# Changes to a nanobody against a PTS EIIB protein

The target was the PTS EIIB type-3 domain-containing protein from Lacticaseibacillus.

Target sequence: MVQKLILLVCSAGMSTSLLVSRMTDAASDAGVDAQVVAIGSADVNAELATVTPAVIMVAPQVSYLATQLRAKLDVPVAVMDTHDYATLAGPRLLQSALDAIQRASAHA

Starting nanobody, numbered sequentially rather than by an antibody scheme: DVQLQASGGGSVQAGGSLRLSCVASQNILSFVYIGWYRQVPGSQRERVALIYQGKAQYAGSVEGRFTISRDNAKNSIYLQMNNLKPEDSAVYYCRALYPRIYWGQGTQVTVSS

Predicted complex (target, then binder):
């Protein structure tokens, strides 16, 4: 069974390794079979030609990408809450990603 | 931190073969994908072959001539390149995704007519 891919899109030059680690830990703690990866905004279109995420989570600094991505993709796209992103709130951002996945499933 | 070490490049005449290797510093099953890209000077890096969700994907220009494979016990992937053409001359890079994009050092492949 293929893990759910949670794709974080961050601004160029941002380190998100701690956020990825915290979200990964939260997924493990909750028994959620998900893989969290982060890429810079400049890479997002090229990567989407290769991978199919279950959800795209866009950093607030690049929130304009959420509208663009939603316009061309069927994959759920959410903007990370500014406070949760600033505080690296892994469990809250994981739950936000899972909520977006569930909302998309309800509409299908 | 993920390290990818590519090797196996060299010079060969057209019609010849080469085998590239890439050793990863972690279990390659943990990657979302792992594979090979190449770059001719002055051009963008282009995808050559990769393994995504356990399946090999190839650029159309190499399909039927190149084969990507993996050896999970050695944390390695390989690119067998057969029937090489001068247009295959490039620096070849190993690339993987997890938790972010990682590139290996390039290995030069030169195919002479």
């Amino acid at each position: 069974m293929v893990q759910k891919l949670i794709l974080l899109v961050c601004s160029a030059g941002m380190s998100t390794s701690l956020l990825v680690s915290r979200m990964t830990d939260a997924a493990s703690d909750a028994g959620v079979d998900a893989q969290v990866v982060a890429i810079g905004s400049a890479d997002v279109n090229a990567e989407l030609a290769t991978v199919t995420p279950a959800v795209i989570m866009v950093a607030p600094q690049v929130s304009y990408l959420a509208t663009q991505l939603r316009a061309k993709l069927d994959v759920p796209v959410a903007v990370m809450d500014t406070h949760d992103y600033a505080t690296l709130a892994g469990p809250r951002l994981l739950q936000s990603a899972l909520d977006a996945i569930q909302r998309a499933s309800a509409h299908a | 931190d993920v390290q990818l070490q590519a090797s196996g490049g060299g010079s060969v005449q057209a019609g010849g073969s080469l085998r590239l290797s890439c050793v990863a510093s972690q279990n390659i099953l943990s990657f979302v994908y792992i594979g090979w890209y190449r770059q001719v000077p002055g051009s963008q890096r282009e995808r050559v072959a990769l393994i995504y969700q356990g399946k090999a994907q190839y650029a159309g220009s190499v399909e039927g001539r190149f084969t990507i494979s993996r050896d999970n016990a050695k944390n390695s992937i390989y690119l067998q390149m057969n029937n090489l053409k001068p247009e295959d001359s490039a620096v070849y890079y190993c690339r993987a995704l997890y938790p972010r994009i990682y590139w290996g050092q390039g290995t030069q492949v030169t195919v002479s007519s």

All structures and outcomes here are computed predictions, and none was tested by experiment.

1. The first mutant carried Y52P in CDR2 and Y98F in CDR3, and it underperformed the starting design in silico. Neither molecule could be placed reliably on the target, so contacts offered no explanation. The starting design remained the template.

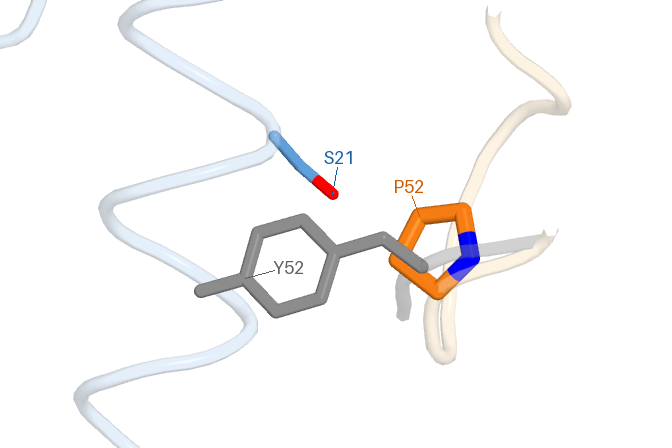
Y52P near target S21, with the old binder laid onto the new pose, the old side chain gray, the new one orange and the target blue. The close-ups each come from a single predicted structure, whose polar contacts are dashed; the discussion ignores those that don't recur across predictions.

2. With R95K and R100V in CDR3, the nanobody far outperformed the template in silico. A well-defined pose emerged, in which K95 formed a salt bridge with target E47 and V100 rested against target A38. Valine plausibly suited that small nonpolar residue better than a long, charged arginine, although either change could have driven the gain. This became the template.

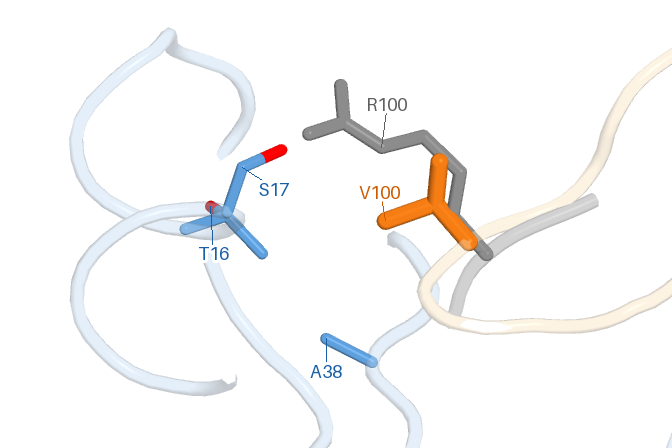
R100V beside target T16, S17 and A38.

3. Combining S30G in CDR1 with I101D in CDR3 gave a mutant that greatly underperformed in silico. Glycine preserved the backbone hydrogen bond to target Q35. I101, however, had packed against target I39, D43 and E47, and aspartate put a negative charge beside both acids. Repulsion and lost packing probably outweighed a new hydrogen bond from binder R47 to target T50.

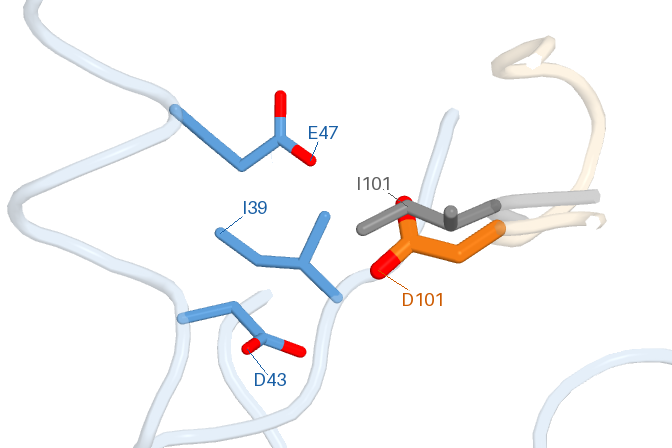
I101D with target I39, D43 and E47.

4. The CDR1 pair F31K and V32H underperformed by a wide margin in silico. F31 had only grazed target Q35, whereas V32 had sat against the target's strand residues L5 and Q35. The pose became uncertain, perhaps because the larger, polar histidine fitted poorly there.

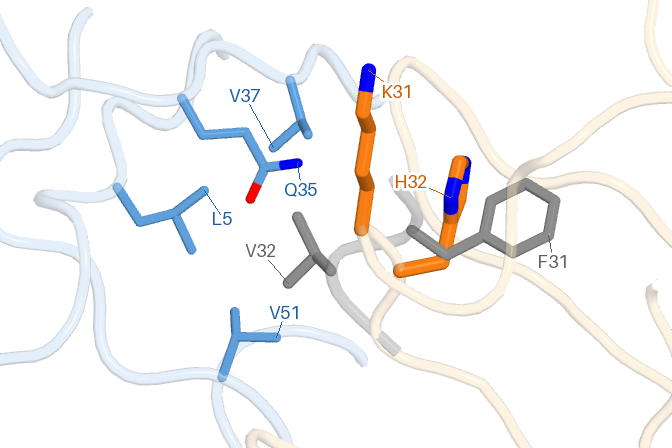
V32H and F31K laid onto the template's pose, near target L5, Q35, V37 and V51.

5. Q53Y in CDR2 and L97Y in CDR3 together underperformed severely in silico. Q53 had scarcely reached target V2, while L97 had made a hydrophobic contact with target V37. No dependable pose remained, and crowding by the ring at 97 was one possible cause.

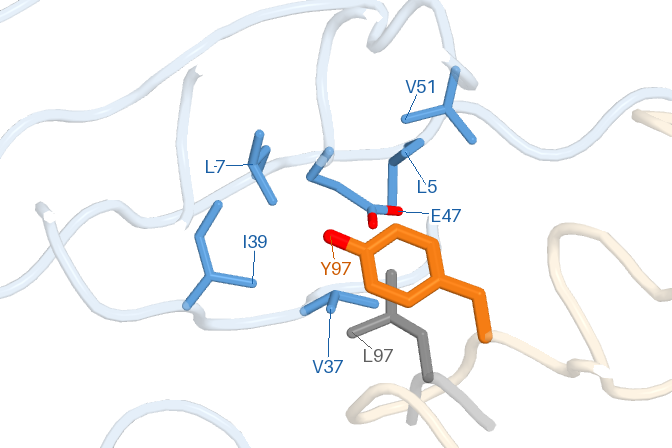
L97Y among target L5, L7, V37, I39, E47 and V51.

6. In silico, the mutant with F31L and V32Y heavily underperformed the template. The pose was again unresolved when a larger residue replaced V32, suggesting limited room against target L5 and Q35, though the marginal F31 had changed too.

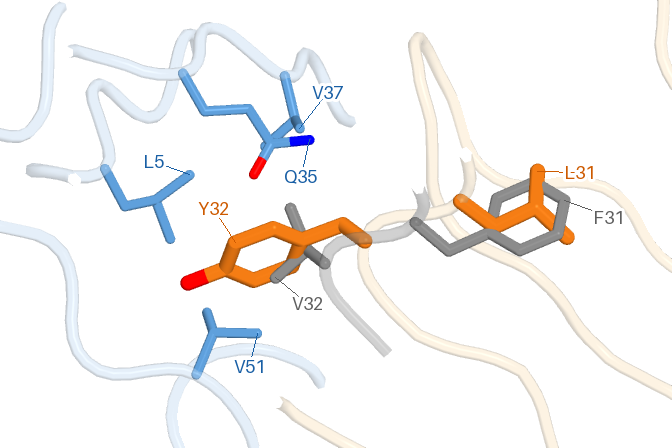
V32Y and F31L with target L5, Q35, V37 and V51.

7. Next came Y98K with I101A, which strongly underperformed in silico. Y98 had lain against target Q35, and I101 had covered target I39, D43 and E47. Losing an aromatic ring and most of the isoleucine probably removed too much packing surface, and the mutant had no settled pose.

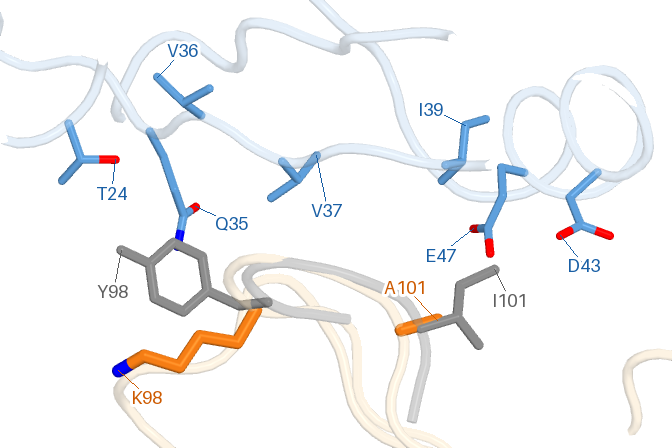
I101A and Y98K with target T24, Q35, V36, V37, I39, D43 and E47.

8. Y52K and L97V produced a nanobody that underperformed badly in silico. Y52 had packed against target T50 and V51 while hydrogen-bonding to the backbone of target T52. The pose could no longer be assigned, which may have reflected loss of that ring, a shorter reach from 97 toward target V37, or both.

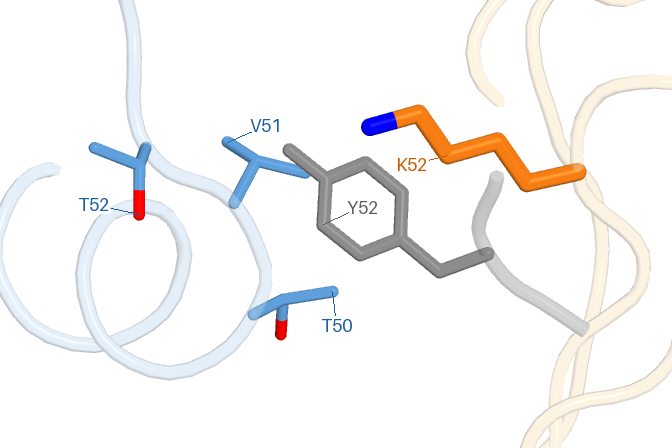
Y52K beside target T50, V51 and T52.

9. The adjacent CDR3 changes P99T and V100S outperformed the template in silico. Like proline, T99 lay against target V20 and made a main-chain hydrogen bond with the backbone of target A38. S100 only brushed target V37 and A38, and binder Y98 lost its packing against target Q35, so the contacts did not explain the gain. Both changes entered the template.

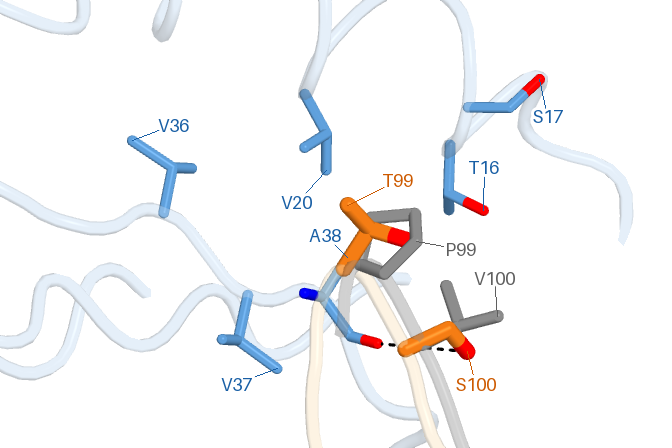
P99T and V100S with target T16, S17, V20, V36, V37 and A38.

10. A mutant bearing L50E and Y52R roughly matched the template in silico and was not kept. E50 gave up leucine's contact with target T50. R52 packed against target T50 and V51 and hydrogen-bonded to the target backbone at T50 instead of T52, apparently doing much the same job as tyrosine.

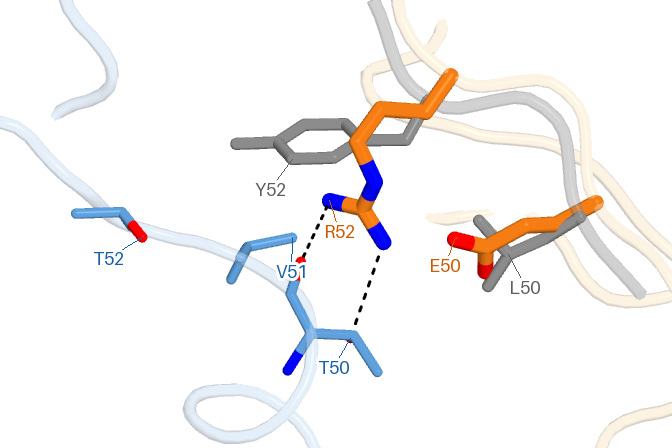
Y52R and L50E near target T50, V51 and T52.

11. When Y52L accompanied S100V, the design underperformed sharply in silico. V100 regained its packing against target A38, but L52 hardly reached target T50 and V51 and lost the hydrogen bond to target T52. Since valine had served in an earlier template, Y52L probably contributed to the drop.

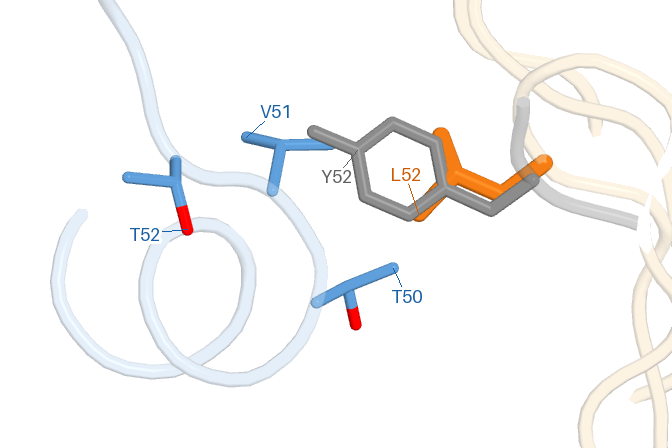
Y52L with target T50, V51 and T52.

12. Two acidic changes, Y52D and L97E, greatly underperformed in silico. Both original residues had packed against target V51, and L97 against target V37 as well. Carboxylates are costly to bury on such nonpolar surfaces, which could explain why no reliable pose was found.

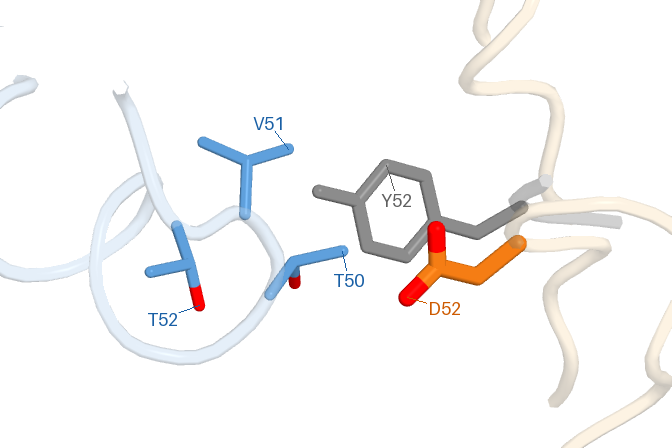
Y52D laid onto the template's pose, beside target T50, V51 and T52.

13. F31W paired with V32S underperformed in silico. Despite its size, tryptophan still only skimmed target Q35. S32 hydrogen-bonded to that glutamine but lacked valine's packing against target L5 and Q35, so the polar contacts seemed an inadequate replacement.

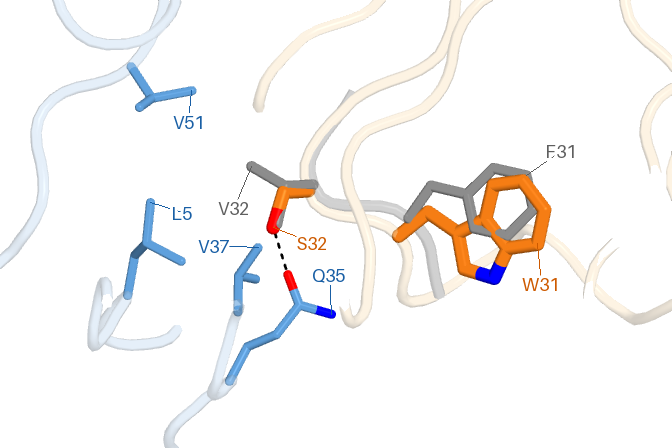
V32S and F31W near target L5, Q35, V37 and V51.

14. With V32H and I101R, the mutant underperformed by a large margin in silico. Arginine might have seemed a natural partner for target D43 and E47, but no trustworthy pose emerged. Two aliphatic packing residues had gone at once, and V32H had already featured in a large loss, so arginine's share was unclear.

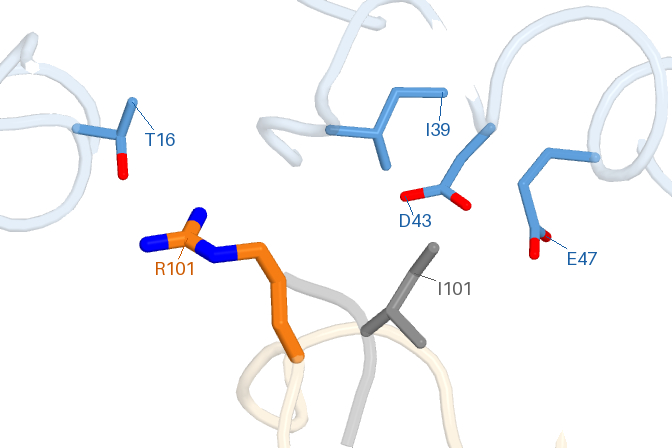
I101R laid onto the template's pose, near target T16, I39, D43 and E47.

15. F31L and Q53E left performance about level in silico, and the template stood. L31 grazed target Q35 as phenylalanine had, while E53 lost a faint contact with target V2. Both positions appeared peripheral.

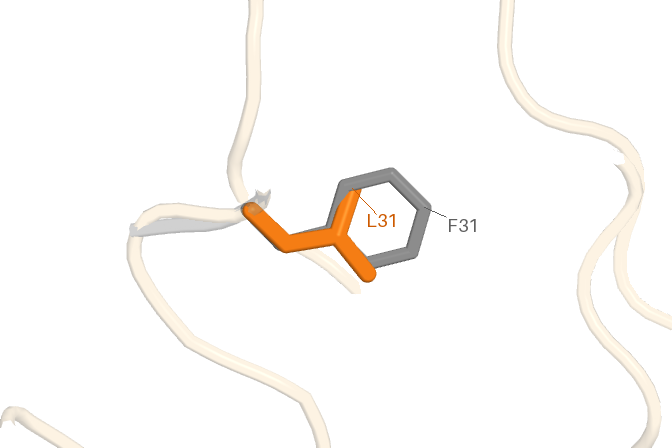
F31L, with no target residue close enough to be drawn.

16. The combination of Y33R in CDR1 and Y52V underperformed in silico. Y33 had hydrogen-bonded to target E47 and packed against target T50 and V51. R33 instead formed a salt bridge with that glutamate and a hydrogen bond to the threonine. V52 lost its bond to the target T52 backbone and most of its packing, and the new polar contacts presumably could not make up for two missing tyrosines.

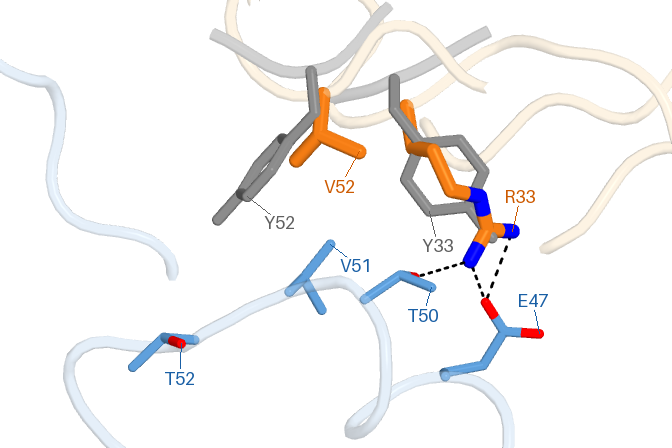
Y33R and Y52V with target E47, T50, V51 and T52.

17. In silico, Y33F with S100I severely underperformed. Phenylalanine lacked the hydroxyl that had bonded to target E47, and isoleucine added bulk near target V37 and A38. Either could have contributed to the indeterminate pose.

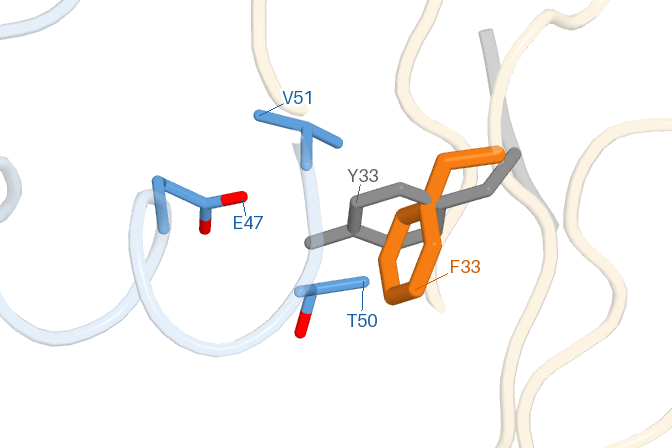
Y33F laid onto the template's pose, beside target E47, T50 and V51.

18. The mutant carrying Y33E and Q53G outperformed in silico and became the template. E33 hydrogen-bonded to target T50 and packed against target V51, despite lying near the like charge of target E47. G53 made no lasting contact, but binder Y52 gained packing against target T50. Glycine may have let CDR2 settle closer, although neither change was tested alone.

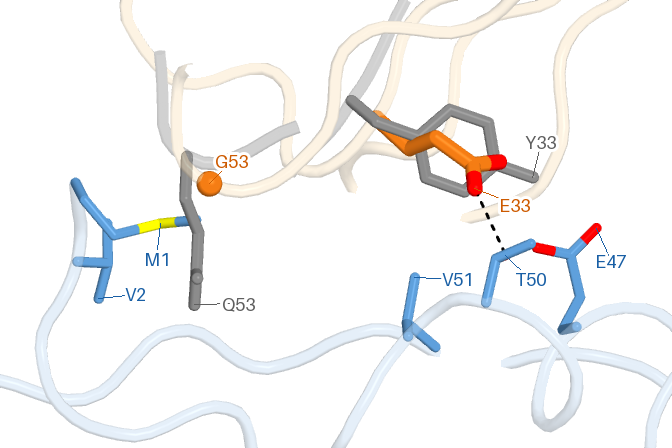
Y33E and Q53G with target M1, V2, E47, T50 and V51.

19. Y98A together with I101F far underperformed the template in silico. Y98 had only light contact with target Q35, V36 and V37. The loss of a clear pose therefore more likely arose from phenylalanine fitting poorly against target I39, D43 and E47.

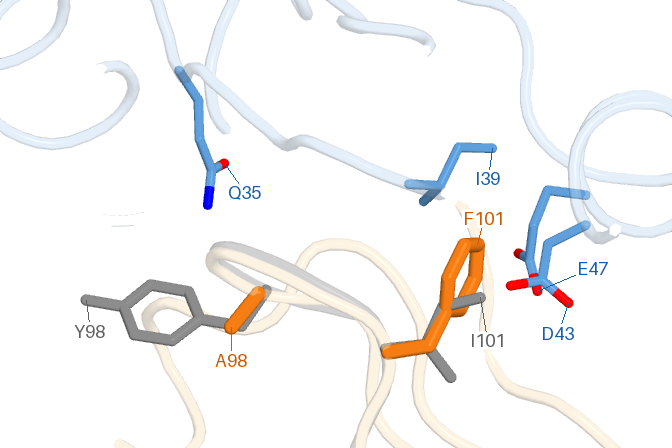
I101F and Y98A laid onto the template's pose, near target Q35, I39, D43 and E47.

The best design overall was mutant 18, which far outperformed the starting nanobody in silico and had a confidently predicted interface. It differed from the start by Y33E, Q53G, R95K, P99T and R100S.

Final sequence: DVQLQASGGGSVQAGGSLRLSCVASQNILSFVEIGWYRQVPGSQRERVALIYGGKAQYAGSVEGRFTISRDNAKNSIYLQMNNLKPEDSAVYYCKALYTSIYWGQGTQVTVSS

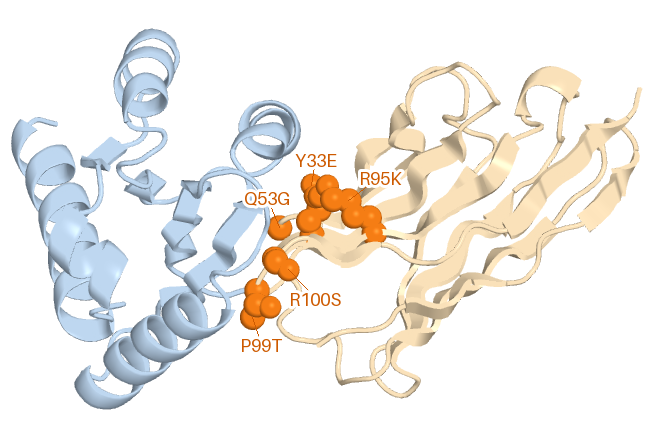
The whole final complex, with the target pale blue, the binder pale orange and side chains that differ from the start as orange spheres.

Because changes always came in pairs, the preferences of single positions remained inferences. The predictions favored aliphatic binder residues of the existing size against the target's strands: V32 on target L5 and Q35, L97 on target V37 and nearby loop residue V51, and I101 on target I39 and the helical D43 and E47. Backbone hydrogen bonds from binder S30 to target Q35 and from binder T99 to target A38 accompanied this packing, with a small serine at 100.

Along the target's helix and following loop, the predictions favored binder K95 paired with target E47, and a side chain at 52 able both to pack and to hydrogen-bond to the target backbone, as tyrosine and arginine did. Binder E33 and L50 added contacts with target T50, while binder positions 31 and 53 tolerated some variation. The predictions argued against bulky or polar replacements at 32, against shrinking, enlarging or charging 97 and 101, and against short side chains at 52.